Student: The target is 2-oxo-4-hydroxy-4-carboxy-5-ureidoimidazoline decarboxylase from Pseudomonadota.

Target sequence: MTYFRTLPSKMNSVQFLDQYADVYEHSPWVAERAWAAGISEKHNEIEVLAGLMARIVLEADETEQRKLIEAHPDLAGKAAIEGGLTAASTSEQEGAGLDNCTAEEYAAFQAYNDAYKKKFGFPFIKAVKNSNRFEILADFKVRLENEIQEELKTAIAEINKIARFRLADL

Starting minibinder: QSLREEKRELERMASRLFREALRLLDELERALRSGSADSARRARELLRQISRVLDEIDRVQKRIEAVEAEMEAEERRRHHQ

Co-folded model of the target and the binder:
Amino acid sequence: MTYFRTLPSKMNSVQFLDQYADVYEHSPWVAERAWAAGISEKHNEIEVLAGLMARIVLEADETEQRKLIEAHPDLAGKAAIEGGLTAASTSEQEGAGLDNCTAEEYAAFQAYNDAYKKKFGFPFIKAVKNSNRFEILADFKVRLENEIQEELKTAIAEINKIARFRLADL
Amino acid sequence: QSLREEKRELERMASRLFREALRLLDELERALRSGSADSARRARELLRQISRVLDEIDRVQKRIEAVEAEMEAEERRRHHQ
Repeated sequence: MTYFRTLPSKMNSVQFLDQYADVYEHSPWVAERAWAAGISEKHNEIEVLAGLMARIVLEADETEQRKLIEAHPDLAGKAAIEGGLTAASTSEQEGAGLDNCTAEEYAAFQAYNDAYKKKFGFPFIKAVKNSNRFEILADFKVRLENEIQEELKTAIAEINKIARFRLADL
Repeated sequence: QSLREEKRELERMASRLFREALRLLDELERALRSGSADSARRARELLRQISRVLDEIDRVQKRIEAVEAEMEAEERRRHHQ
């Protein structure tokens, strides 16, 4: 489906922010800036609103981008084990099978997360919808070989994929 | 100047350690895919090796931070003359 069931162009600011502020993990400023930029009938198409929000993130300064990245939980991390994830993040990680890791697999994710953070200084971000834990581990390896500025761009691209999936579920 | 040389040497060491970690992580991913009892034992051994390499990376990174702090302190001393 290419259009929202509840049309953004028919909302006031309170309704819009109630619906969309949580699309970006702990980062309501994305939806706030989308509203400030002007919401019209073209944004009733999911891809148009997703594109606006993605551009807001891409054009944000590096400090804002790093805070957005840092707001995301580790895949198969401590928060996932302790129940500290949002409902959306919980559903996404469970869909990838991360709730069913063996002890060796959990330890592997911890090692990959640690190596990634030591190299890049921010957490590993991957849109895991339609993925599995082995594909995620393979992607960790490929991305660990990237240069830091390339990886920052990749992390932002993955955040925008996550947001697009979340928007499509509304 | 000698601090700069030490920092460059530490950065090269960190780079080599990350390459080693990458090789071990690649082997780990393959062992986990296999799922056999022998592969689980191999995965546990690889995890121990990876842990040691990551601990060494941490030590090298802390030494780099210490060298950077000393370089900054030297810079401040020059600016007070």

Every structure and binding outcome here is computed, and none is measured. What does D26M+A40R do to the binder in the first step?

Tutor: Predicted affinity falls. The binder's D26, on helix 1, forms a salt bridge with the target's K141. Methionine still touches that lysine but has no charge to pair with it. On helix 2, R40 only grazes the target's E104, as alanine did. The lost bridge is a plausible cause, and we keep the starting design.

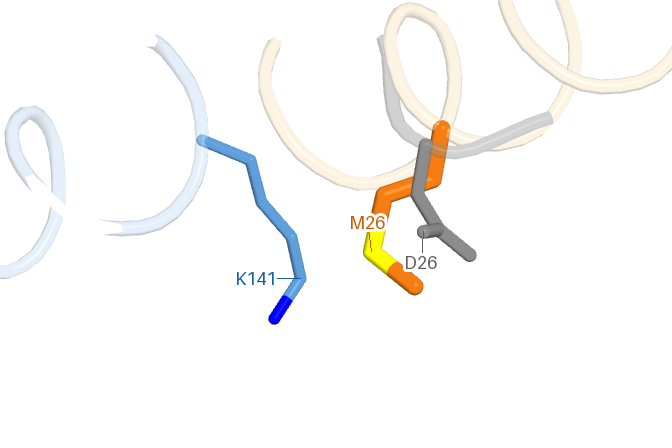
D26M beside target K141, with the old side chain gray, the new one orange and target residues blue. Each close-up shows one of several predicted models, with close polar atoms joined by dashes; the text follows the consensus of the predictions, so the two can differ.

Student: What about L25I+L32H?

Tutor: The design is predicted to bind far more weakly. The binder's L25 lies against the target's Y112, with a backbone hydrogen bond to it, while L32 rests against the target's E104 and E105. The variant has no reliable pose, so its contacts are unknown. Isoleucine's branch near the backbone or histidine's polar ring might disturb the fit.

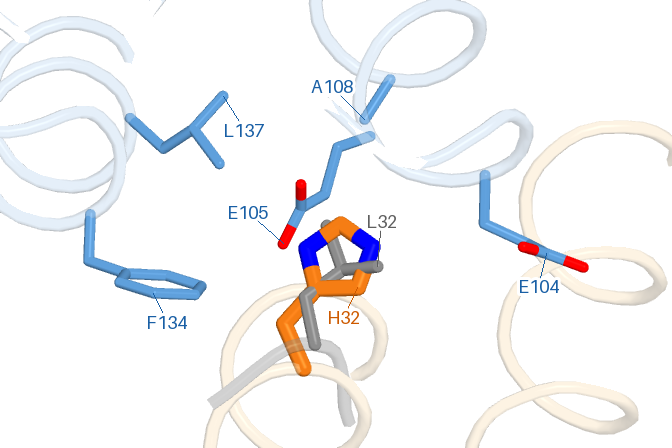
L32H, laid onto the earlier design's pose, with target E104, E105, F134 and L137.

Student: And E29L+I57V?

Tutor: The modelled interaction gets stronger. The binder's E29 only skimmed a largely nonpolar patch of the target, whereas leucine settles against L137 and A138 there. On helix 2, the shorter V57 loses most of its contact with the target's K118. Replacing a charge with a hydrophobic side chain at 29 looks like the reason, though the mutations come together. Both are carried forward in the new incumbent.

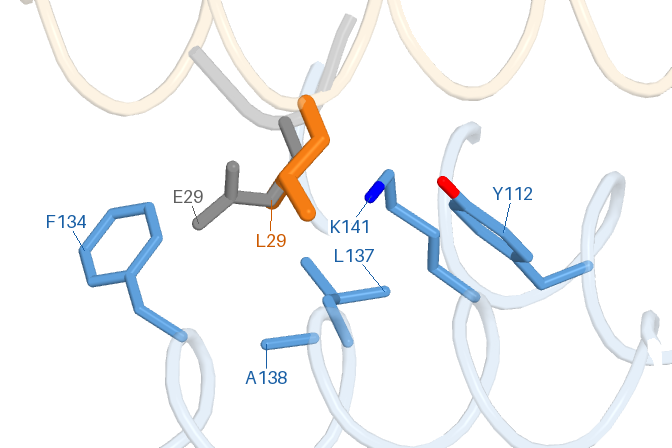
E29L with target Y112, F134, L137, A138 and K141.

Student: How does L25F+R44L compare with that incumbent?

Tutor: Predicted affinity falls sharply, and the incumbent stays. Leucine 25 contacts the target's A111 and Y112; phenylalanine also reaches A115 and L144 but loses the hydrogen bond to Y112. On helix 2, L44 cannot keep arginine's salt bridge with the target's E104, and the binder's D26 loses its bridge to K141 too. Broader nonpolar contact apparently fails to repay these polar losses.

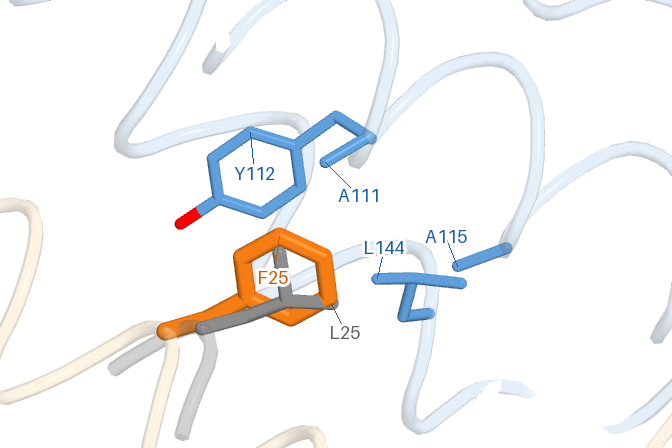
L25F with target A111, Y112, A115 and L144.

Student: What happens with F18S+R44K?

Tutor: The pair is predicted to be very damaging. The binder's F18, on helix 1, spans the target's A115, K119 and L144, while little serine makes no lasting contact. K44 preserves the salt bridge to the target's E104, so the missing ring is the likelier cause.

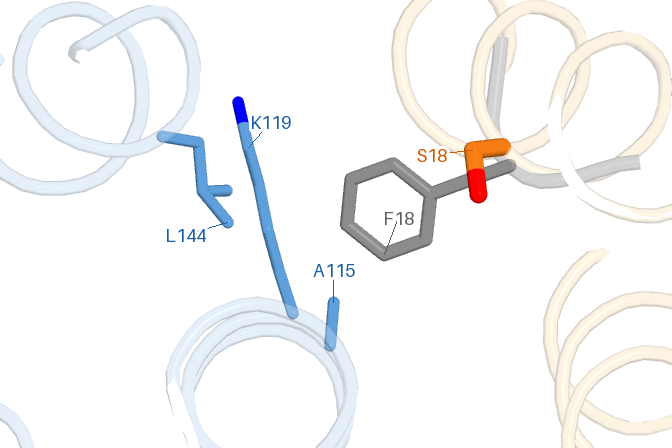
F18S with target A115, K119 and L144.

Student: What does L25S+L54F do?

Tutor: The modelled interaction gets much weaker. S25 hydrogen-bonds to the target's Y112 and touches K141, but leaves A111. On helix 2, leucine 54 lay along the target's D114, A115 and K118; phenylalanine meets Y112 and A115 instead. The binder's L22 and L28 also lose their respective contacts with L144 and A108. Shrinking one side chain and enlarging another seems to upset how the helices sit.

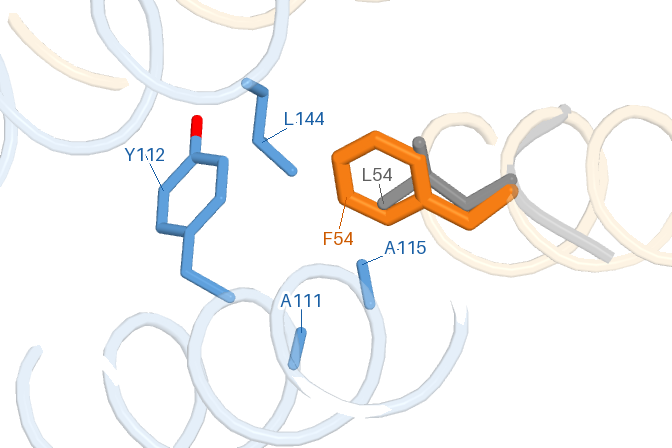
L54F, with the old binder laid onto the new pose, and target A111, Y112, A115 and L144.

Student: And L25F+D58S?

Tutor: Predicted affinity falls a long way. F25 again covers more of the target but gives up the hydrogen bond to Y112, and the binder's F18 leaves L144. Position 58, on helix 2, hardly reaches the target's K118 as either aspartate or serine. The visible changes point toward F25, without isolating it.

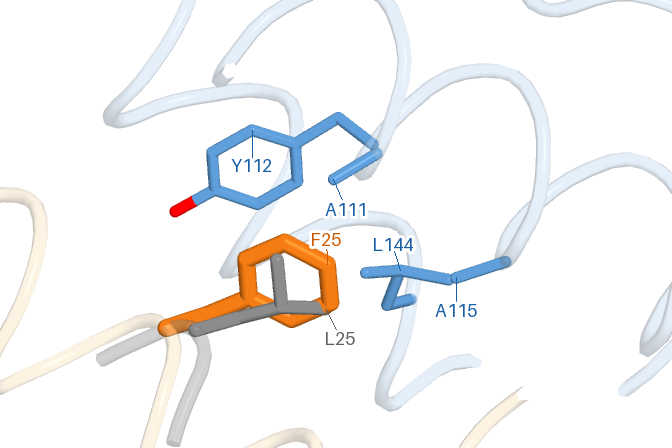
L25F with target A111, Y112, A115 and L144.

Student: How does L25V+L32I fare?

Tutor: It is predicted to be severely harmful. No dependable pose emerges, so I can't say what replaces the leucines' contacts with the target's A111, Y112, E104 and E105. Valine and isoleucine are hydrophobic too, but they branch near the backbone and favor helices less, which may matter here.

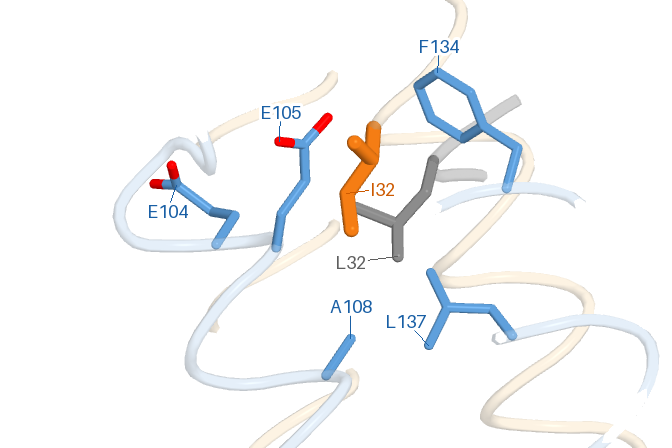
L32I with target E104, E105, A108, F134 and L137.

Student: What about D26F+L29E?

Tutor: This variant is predicted to bind much more weakly. F26 touches the target's K141 and E145 but cannot form a salt bridge. The restored E29 takes over the pairing with K141 and stays against L137, yet loses A138. Moving the charge apparently doesn't substitute for having aspartate at 26 and leucine at 29.

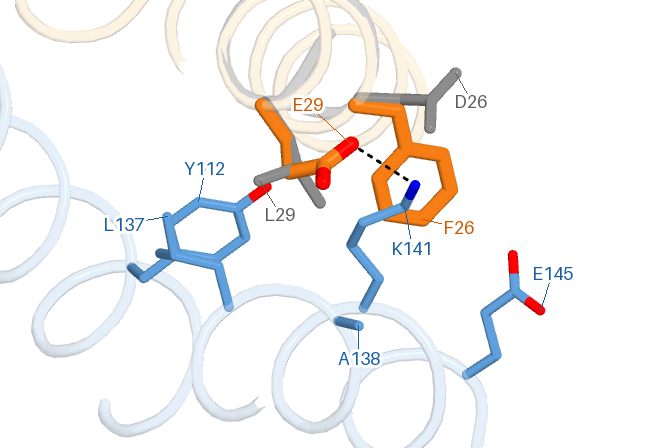
L29E+D26F with target Y112, L137, A138, K141 and E145.

Student: And F18N+L28V?

Tutor: The modelled interaction gets weaker. Like serine, asparagine at 18 keeps none of the ring's contacts. V28 scarcely reaches the target's A108, which leucine covered, although the binder's L47 now touches it. The binder's Q61 also loses its hydrogen bond to the target's K118 backbone. Both replacements may simply be too short.

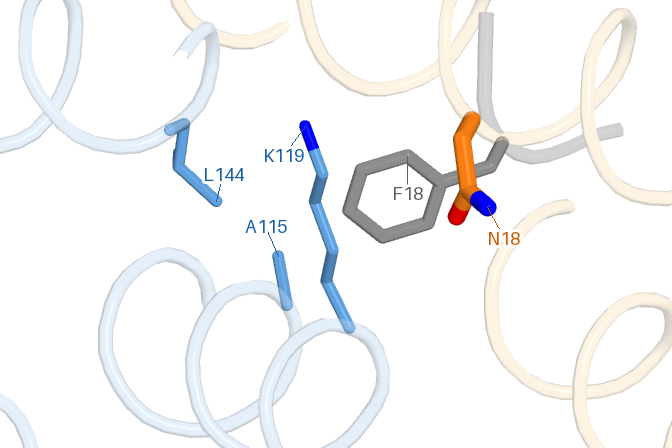
F18N with target A115, K119 and L144.

Student: What comes of L22I+D58S?

Tutor: The pair is predicted to be tolerated, with little change. I22 keeps leucine's contact with the target's L144 and adds E145, while S58 hydrogen-bonds to K118. Meanwhile, the binder's F18 trades A115 and L144 for K118. Gains and losses may cancel, and the incumbent stands.

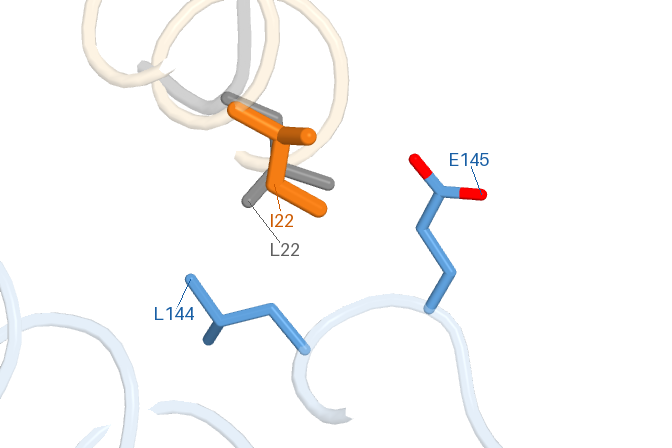
L22I with target L144 and E145.

Student: How about F18Y+R33M?

Tutor: Predicted affinity rises. Y18 keeps a ring against the target's A115 and K119 and, though it leaves L144, gains a hydrogen bond to the A115 backbone, which its hydroxyl can supply. On helix 1, M33 touches the target's F134 as arginine did, offering that aromatic ring an uncharged, greasy neighbor. Either mutation could account for the gain, which comes despite the binder's Q61 losing its hydrogen bond. Both join the incumbent.

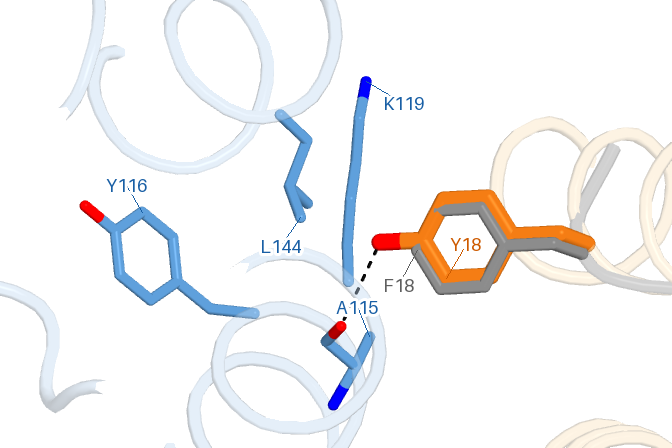
F18Y with target A115, Y116, K119 and L144.

Student: What does L32Y+A43K do from there?

Tutor: The modelled interaction weakens greatly. The binder's L32 and, on helix 2, A43 both sit against the target's E104. A lysine there might seem attractive, but both replacements are larger and could crowd the spot. With the pose uncertain, that remains a guess.

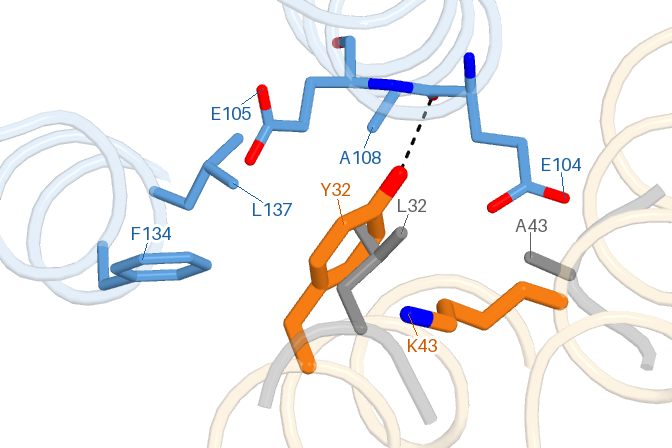
L32Y+A43K with target E104, E105, A108, F134 and L137.

Student: And L22I+L25F?

Tutor: Together they are predicted to be harmless, though no improvement. I22 extends from the target's L144 to K141 and E145. F25 adds A115 and L144 while losing the Y112 hydrogen bond, and the binder's Y18 moves its hydrogen bond to the target's K119 backbone. So phenylalanine can fit at 25, perhaps because isoleucine at 22 accommodates it. The incumbent is unchanged.

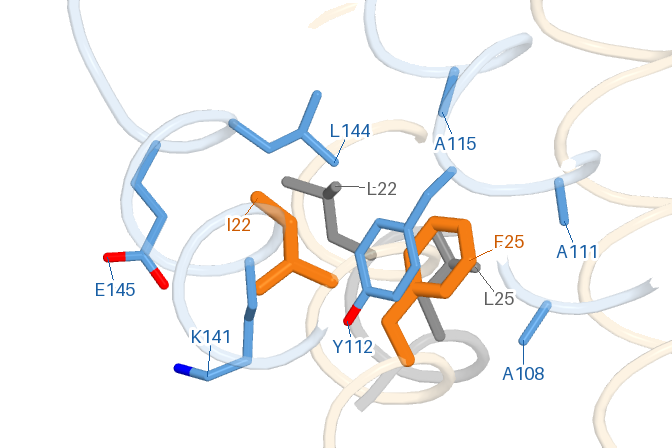
L25F+L22I with target A108, A111, Y112, A115, K141, L144 and E145.

Student: What about L25F+D58S on this incumbent?

Tutor: Predicted affinity falls steeply. F25 and Y18 make much the same contacts as in the previous step, and S58 hydrogen-bonds to the target's K118. However, the binder's D26 loses its salt bridge with K141. That may contribute, but the bridge survived this pair's earlier drop, so the contacts don't fully explain the result.

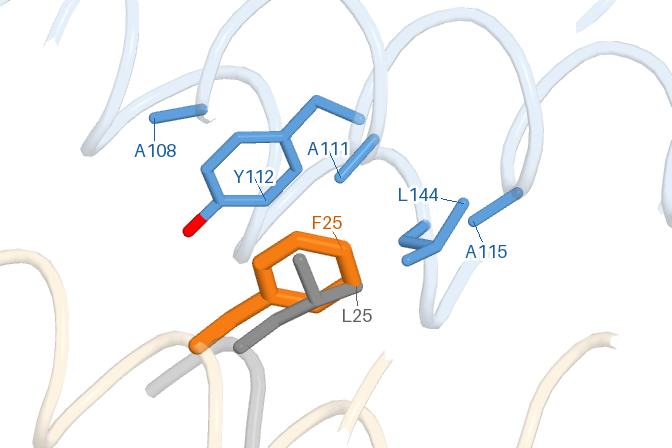
L25F with target A108, A111, Y112, A115 and L144.

Student: Which design comes out best overall?

Tutor: The one carrying F18Y+E29L+R33M+I57V. It has a confidently modelled interface and is predicted to bind far more tightly than the start.

Final sequence: QSLREEKRELERMASRLYREALRLLDELLRALMSGSADSARRARELLRQISRVLDEVDRVQKRIEAVEAEMEAEERRRHHQ

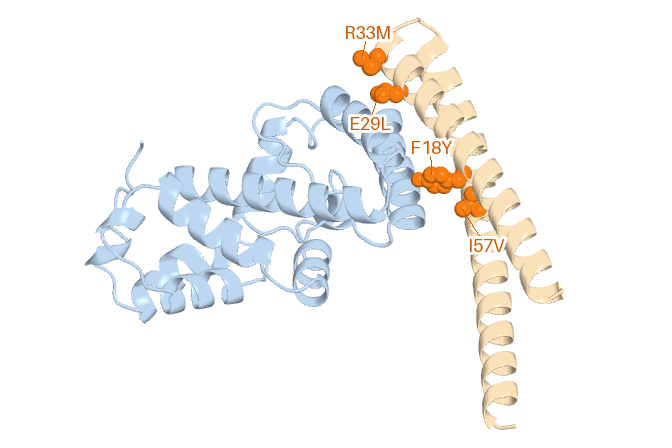
The final complex, with the target pale blue, the binder pale orange and side chains that differ from the start as orange spheres.

Student: So what does this target want from a binder?

Tutor: The predictions favor a largely hydrophobic face on helix 1. That means an aromatic ring at 18, with tyrosine able to bond to the target's A115 backbone, and leucine or isoleucine at 22 against L144. Leucines suit 25, 28, 29 and 32, facing the target's Y112, A108, L137 and E104 respectively, and methionine fits at 33 beside F134. On helix 2, the best design keeps A43 small and lays L47 and L54 against the target's A107 and A115. Complementary charges complete it: the binder's D26 pairs with K141, and R44 with E104.

The predictions disfavor small polar residues at 18, uncharged replacements at 26 or 44, and glutamate at 29. Every variant that replaces L32 fares poorly, as does every one that replaces L25, except for phenylalanine alongside I22. Since the mutations all come in pairs, these preferences for single positions remain inferences.